A tryptophan on a helix of KhpA, a bacterial RNA-binding protein, is the most distinctive residue of the site considered here, a largely helical surface rich in aliphatic side chains. The binder is a nanobody, and both chains are numbered sequentially, without an antibody numbering scheme. All structures and outcomes are computed, from predicted complexes judged at their interfaces, and none is measured.

Target sequence: MPNYAALVEWIVKGLVDLPDQVEVTEDRGSSGAVLVTIKVADQDMGRVIGKKGSTINAIRLIAKAAAVKAKERVDVEVQEEEEPDGER

Starting nanobody: QWQLVESGGGLVQAGGSLRLSCTASGFSIRGLLVGWYRQTAGNEREWVAFIDKRGSTPYADSVKGRFTISRDNAKNTVYLQMNSLKPEDTAVYYCAAVNLPKDTKLHWGQGTPVTVSS

In silico complex, binder last:
């Protein structure tokens, strides 16, 4: 079974300041759908997304290249943490 | 224009070794992510190994301990040393390069076929 998460995790750890907080998960749905979810420290979100999404789009290209002939539809997203209202 | 050219493929007995080369022309691999994918029977493609500008190298689980990727920026070339080859490694091997984050598509070679016989 292809391990898209391992490749994406390696890329992301090379981009961020806090690689020990990188978590990448791979969820498989029906009909060949695969979702790779990236979680990083809040300070590293911009490094993964990049200017106008340029970095996350390049990560998608690398992952999708492994999926082209595997009959899978792979997508990659970054999990965003909501900031609590009423900071105390 | 730019090109990536793979070489070094061929027929080899199980347990044998091959070294693949991926040489770029028209652009420099310095600073790029470069890697190998392979396409097996049934047209399934999988990633095999990558190398970044710092020399960090992830491998697919199926090839860890047997394959080694390296780069020689002066020769504008990336190598894949494949040892302890198995029939399961039979595939067309493709080199790909990308300038993260500048590129909007991967740069691909034409592929070099590898056949491992038992």
């Amino acid at each position: 079974m292809p391990n898209y998460a391992a490749l994406v995790e390696w890329i992301v750890k090379g981009l961020v300041d806090l690689p020990d907080q990188v978590e990448v998960t791979e969820d498989r749905g029906s009909s060949g759908a695969v979702l790779v979810t990236i979680k990083v420290a809040d300070q590293d979100m911009g490094r993964v997304i990049g200017k106008k999404g340029s970095t996350i789009n390049a990560i998608r290209l690398i992952a999708k290249a492994a999926a082209v002939k595997a009959k899978e539809r792979v997508d990659v997203e970054v999990q965003e943490e909501e900031e609590p209202d009423g900071e105390r | 224009q730019w090109q990536l050219v793979e070489s070094g493929g061929g027929l080899v007995q199980a347990g044998g070794s091959l070294r693949l080369s991926c040489t770029a022309s028209g652009f420099s691999i310095r600073g790029l992510l470069v890697g190998w994918y392979r396409q097996t029977a049934g047209n399934e493609r999988e990633w095999v190994a990558f190398i970044d500008k710092r020399g960090s190298t992830p491998y697919a689980d199926s090839v860890k301990g047997r394959f080694t990727i390296s780069r020689d920026n002066a020769k504008n070339t990336v190598y894949l040393q494949m040892n302890s080859l198995k029939p399961e490694d039979t595939a067309v091997y493709y080199c790909a390069a990308v300038n993260l984050p500048k590129d909007t598509k991967l740069h691909w070679g034409q592929g070099t076929p590898v056949t491992v016989s038992s």

In the starting model, the target's Trp10 is surrounded by the binder's Leu33 from CDR1 and Phe50, Asp52, Ser56 and Pro58 from CDR2. CDR3 reaches the target's Leu15, Thr55, Ala58 and Ile62, while aromatic framework residues cover its Ala65 and Ala66. Each round makes one replacement in the nanobody, starting from the best design so far and judged against it.

Round 1 tests Leu106Phe in CDR3, and the modelled interface deteriorates. The leucine rests against the target's Ile62, whereas the variant cannot be placed reliably on the target. The larger ring may be hard to accommodate in this particular design, but there are no trustworthy contacts to confirm it. Leu106 stays.

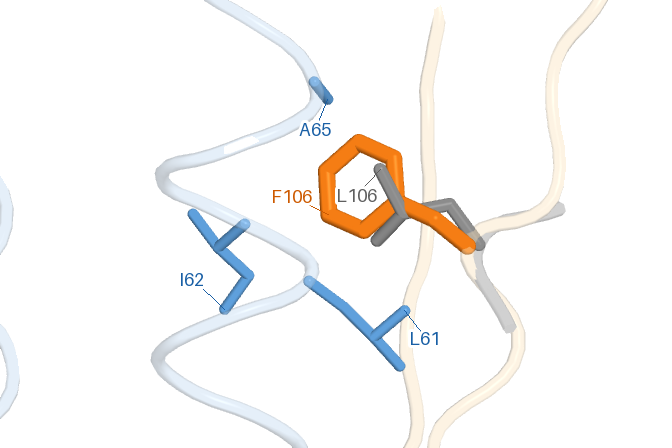
Leu106Phe overlaid on the earlier design's pose, with the old side chain in gray, the new one in orange and target residues Leu61, Ile62 and Ala65 in blue. Only one of the repeated predictions is pictured each time, with dashes for its possible hydrogen bonds; the description keeps to bonds found in a majority of the models.

With Thr57Phe in round 2, the modelled interface deteriorates sharply. This CDR2 threonine only grazes the target's Trp10, yet the variant has no dependable binding mode and is dropped. With so little direct contact to lose, a plausible cause is that the bulky ring disturbs the loop around the tryptophan.

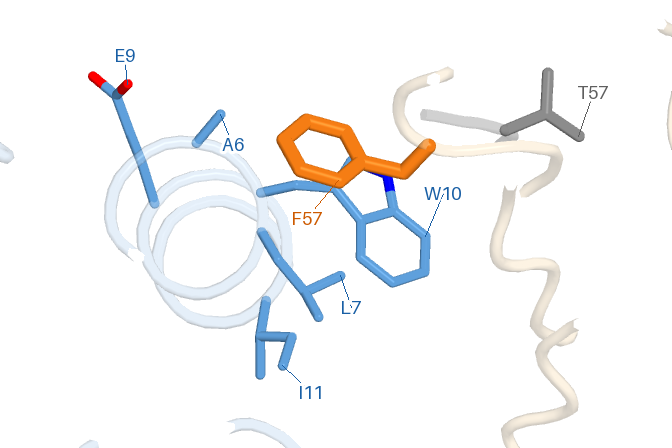
Thr57Phe overlaid on the earlier pose, near target residues Ala6, Leu7, Glu9, Trp10 and Ile11.

Ile51Tyr, in round 3, makes the modelled interface deteriorate. Ile51 of CDR2 has only marginal contact with the target's Trp10, and the tyrosine variant's position is uncertain. This residue usually faces the nanobody's own core, so the tyrosine may upset the support beneath CDR2. The starting design remains the best so far.

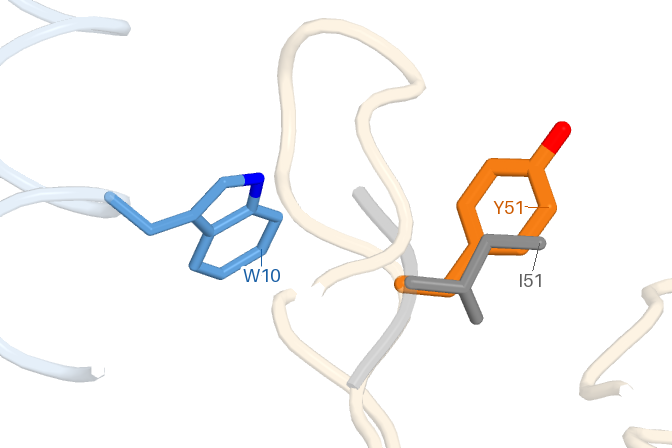
Ile51Tyr overlaid on the earlier pose, with the target's Trp10.

Round 4 introduces Pro58Ile in CDR2, and the modelled interface improves greatly. Where proline meets only the target's Trp10, isoleucine also lies against Ala6 and Leu7 on the same helix. The backbone of the binder's Thr57 gains a hydrogen bond to Trp10, although its Leu100 loses contact with the target's Leu15. The branched hydrocarbon probably covers this nonpolar patch more fully, and removing the proline ring may let the adjacent backbone adjust toward the tryptophan. Ile58 is carried forward.

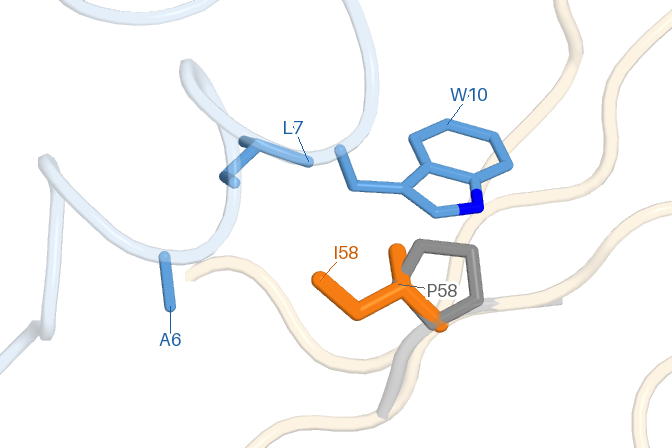
Pro58Ile with target residues Ala6, Leu7 and Trp10.

Round 5 applies Leu106Phe to the design carrying Ile58, and the modelled interface is essentially unchanged. Leucine now touches the target's Leu61 as well as Ile62, and phenylalanine does the same. The contrast with round 1 suggests that tolerance of the ring depends on the rest of the interface. As it brings no advantage, leucine is retained.

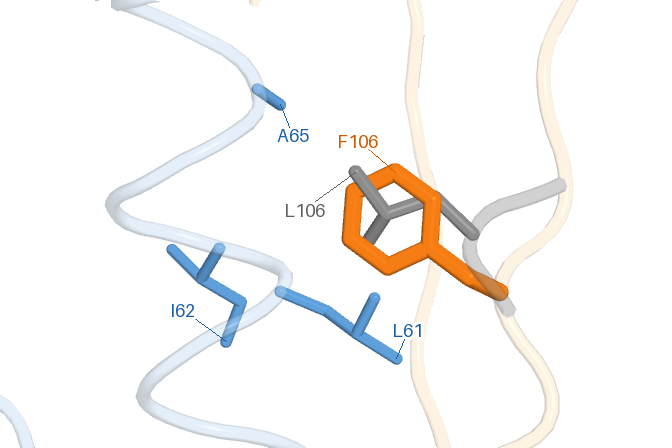
Leu106Phe with target residues Leu61, Ile62 and Ala65.

After Ser56Leu in round 6, the modelled interface holds steady. The CDR2 serine's hydrogen bond to the target's Trp10 gives way to a glancing contact, while the binder's Thr104 comes to rest against the target's Ser54. Either the bond contributes little or the new contact offsets its loss. The replacement is not kept.

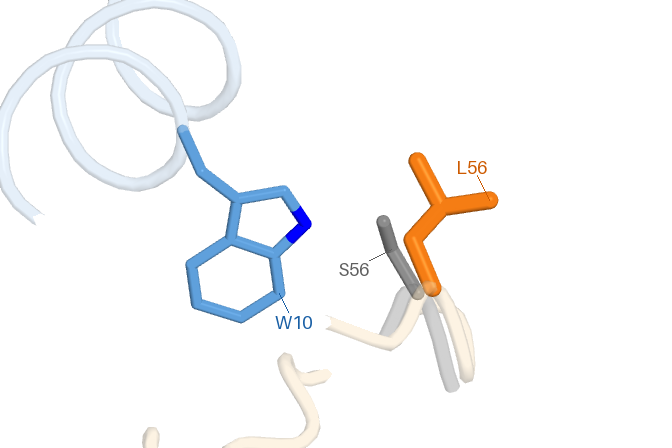
Ser56Leu beside the target's Trp10.

Lys53His, in round 7, leaves the modelled interface much as it was. Neither side chain at this CDR2 position engages the target consistently, which probably accounts for the indifference. The binder's Leu100 regains its contact with the target's Leu15 without evident benefit, and Lys53 stays.

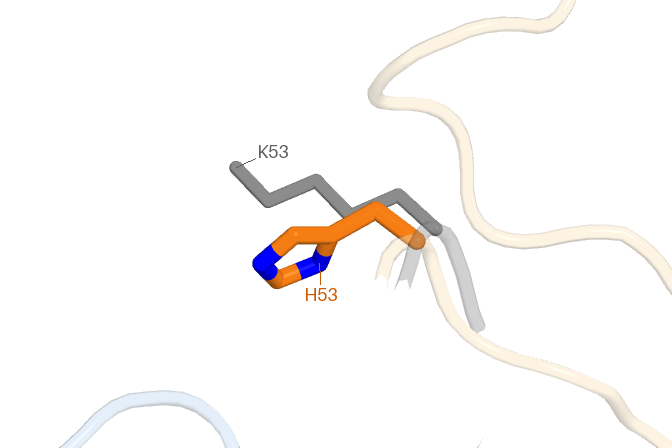
Lys53His, with no target residue close enough to be drawn.

In round 8, Leu100Tyr causes the modelled interface to deteriorate severely. The CDR3 leucine sits against the target's Ala58, in mostly aliphatic surroundings, and with tyrosine no credible arrangement of the complex emerges. A rigid ring tipped with a hydroxyl may be too large or too polar for that space. The variant is discarded.

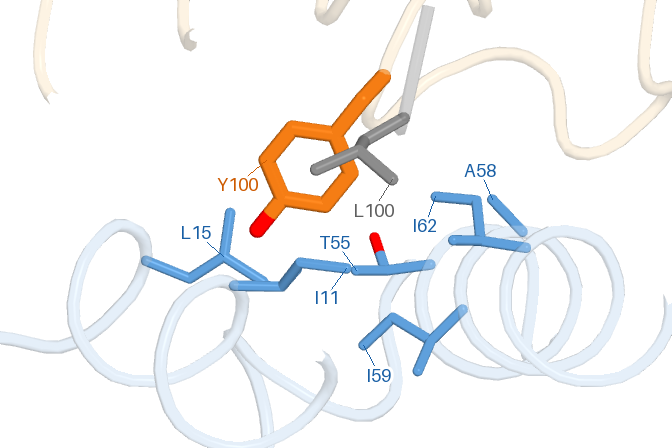
Leu100Tyr overlaid on the earlier pose, among target residues Ile11, Leu15, Thr55, Ala58, Ile59 and Ile62.

Round 9 makes the replacement Asp52Ile, and the modelled interface deteriorates markedly. The aspartate lies against the target's Trp10, while the isoleucine variant is too uncertain for its contacts to be read. A hydrophobic residue might seem a natural partner for an indole, but the aspartate may help shape the CDR2 turn, as short polar side chains often do. Asp52 is retained.

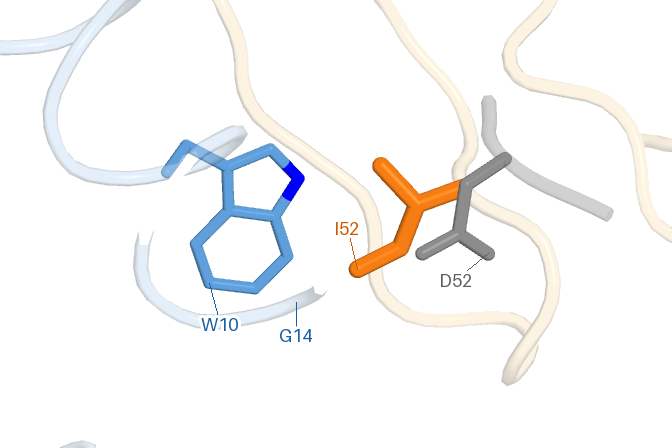
Asp52Ile with target residues Trp10 and Gly14.

Ser56Met follows in round 10, with no appreciable change in the modelled interface. Like leucine, methionine gives up the hydrogen bond and merely brushes the target's Trp10. The binder's Glu44 picks up the target's Val68, while its Val98 and Leu100 lose their respective contacts with Ile62 and Ala58. Together, the two replacements at position 56 suggest that the serine's bond is dispensable, but neither displaces it.

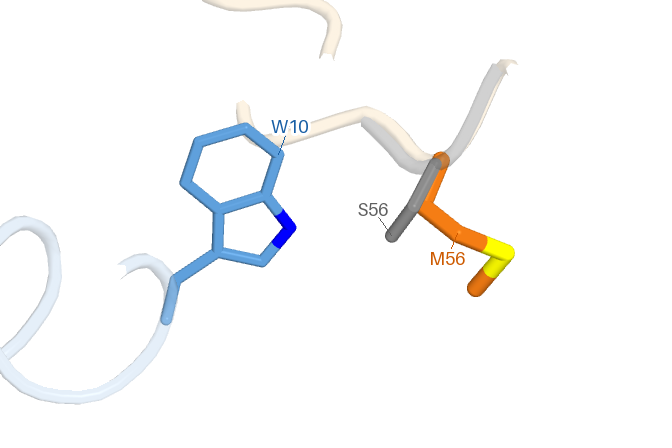
Ser56Met beside the target's Trp10.

Under Leu100Lys, in round 11, the modelled interface deteriorates steeply. Leucine's contact with the target's Ala58 has no identifiable successor, because the prediction cannot position the variant with confidence. Lysine is flexible, so the likelier difficulty is the cost of placing a charge among nonpolar side chains. Leucine stays.

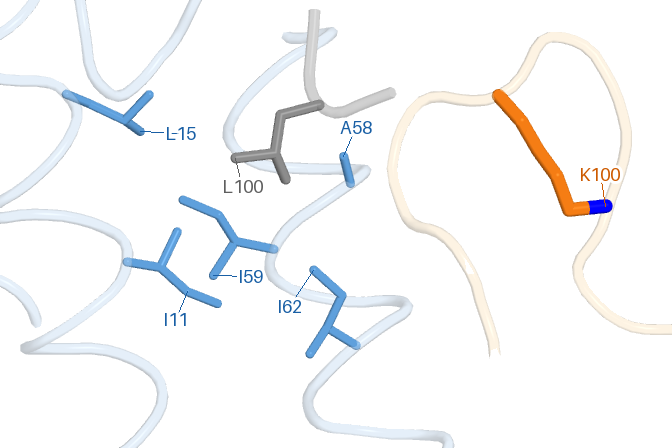
Leu100Lys overlaid on the earlier pose, among target residues Ile11, Leu15, Ala58, Ile59 and Ile62.

Round 12 brings Pro101Ile in CDR3, and the modelled interface improves. Proline only skims the target's Ser54 and Thr55, whereas Ile101 forms a hydrogen bond to Ser54 through its backbone. The neighbouring Leu100 exchanges the target's Ala58 for Ile11 and Leu15, and adds a backbone hydrogen bond to Thr55. Proline restricts the main chain and lacks an amide hydrogen, so the gain may owe more to a freed backbone than to the isoleucine side chain. Ile101 joins Ile58 in the best design so far.

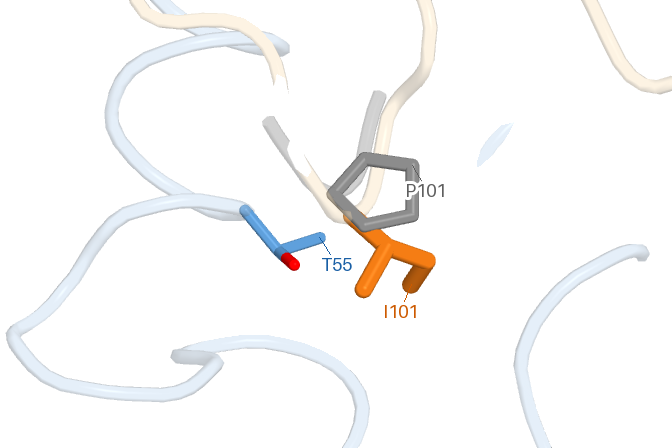
Pro101Ile with the target's Thr55.

With Leu100Met in round 13, the modelled interface stays about level. Methionine preserves the contact with the target's Leu15 and the backbone bond to Thr55, and trades Ile11 for Ala58, Ile59 and Ile62. Touching more residues brings no advantage, so leucine is kept. The position appears to suit pliable nonpolar side chains, although the tyrosine and lysine comparisons come from a design that still has Pro101.

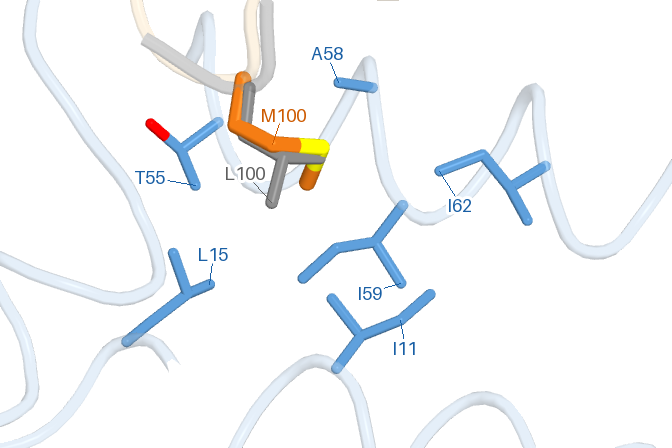
Leu100Met among target residues Ile11, Leu15, Thr55, Ala58, Ile59 and Ile62.

Thr57Val, in round 14, has little effect on the modelled interface. The hydrogen bond to the target's Trp10 comes from the binder's backbone and survives the replacement. Valine has nearly the shape of threonine, so the hydroxyl seems unnecessary, and size becomes the likelier explanation for the phenylalanine result in round 2. Thr57 remains.

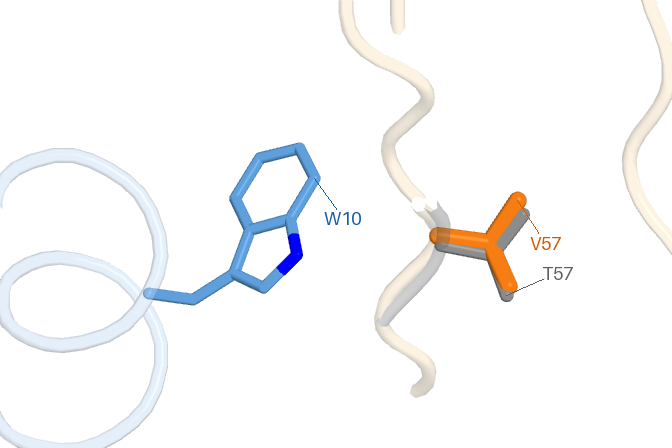
Thr57Val beside the target's Trp10.

Round 15 tests Phe50Asn, and the modelled interface deteriorates drastically. This CDR2 phenylalanine bridges the target's Leu7 and Trp10 on one helix and Ile62 on another. The asparagine variant yields no convincing complex and is set aside, its small polar amide presumably unable to fill that hydrophobic space.

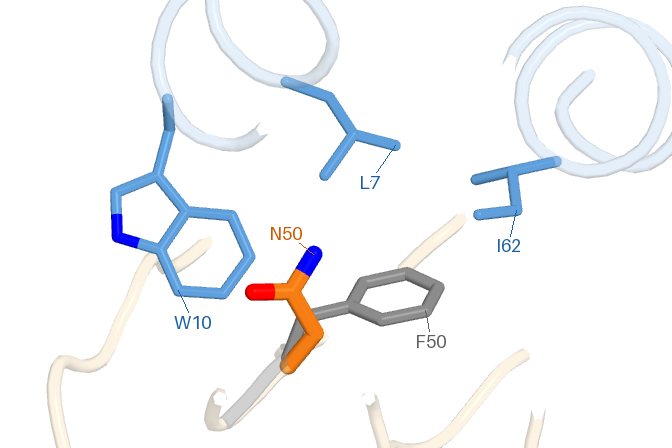
Phe50Asn overlaid on the earlier pose, with target residues Leu7, Trp10 and Ile62.

With Phe50Val in round 16, the modelled interface again deteriorates greatly. Valine preserves the nonpolar character of the ring that meets the target's Leu7, Trp10 and Ile62, yet the variant's placement is unreliable. Hydrophobicity alone therefore seems insufficient, and the reach or flat face of the ring probably matters. Phe50 is kept.

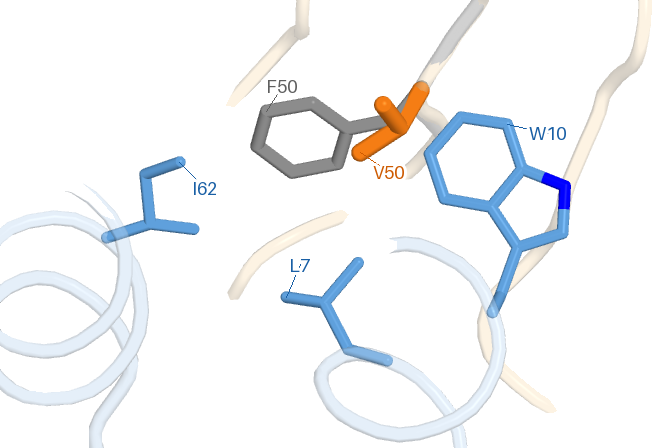
Phe50Val overlaid on the earlier pose, with target residues Leu7, Trp10 and Ile62.

The best design overall is Pro58Ile+Pro101Ile, whose modelled interface is confidently predicted and greatly improved over that of the starting nanobody.

Final nanobody: QWQLVESGGGLVQAGGSLRLSCTASGFSIRGLLVGWYRQTAGNEREWVAFIDKRGSTIYADSVKGRFTISRDNAKNTVYLQMNSLKPEDTAVYYCAAVNLIKDTKLHWGQGTPVTVSS

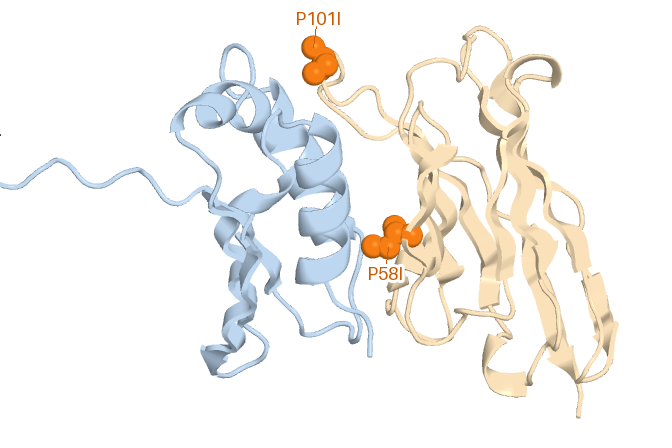
The whole final complex, with the target in pale blue, the binder in pale orange and the side chains of Ile58 and Ile101 as orange spheres.

Against this target, the predictions favor a binder that encloses Trp10 and covers the nonpolar helical surface beside it. In CDR2, that means a large aromatic residue at 50, aspartate over isoleucine at 52, a compact residue at 57, and isoleucine over proline at 58 to reach the target's Ala6 and Leu7. In CDR3, they favor leucine or methionine at 100 and isoleucine over proline at 101, with the backbone hydrogen-bonded to the target's Ser54 and Thr55. The binder's Leu33, Tyr37, Trp47, Arg54, Val98 and Trp108 also contribute contacts, although their preferences are untested.

Binder positions 53 and 56 tolerate the alternatives tried, as does 106 once Ile58 is present. The changes to avoid, according to the predictions, are shrinking Phe50, putting a bulky ring at 51 or 57, exchanging Asp52 for a branched hydrophobic residue, and bringing tyrosine or a positive charge to position 100.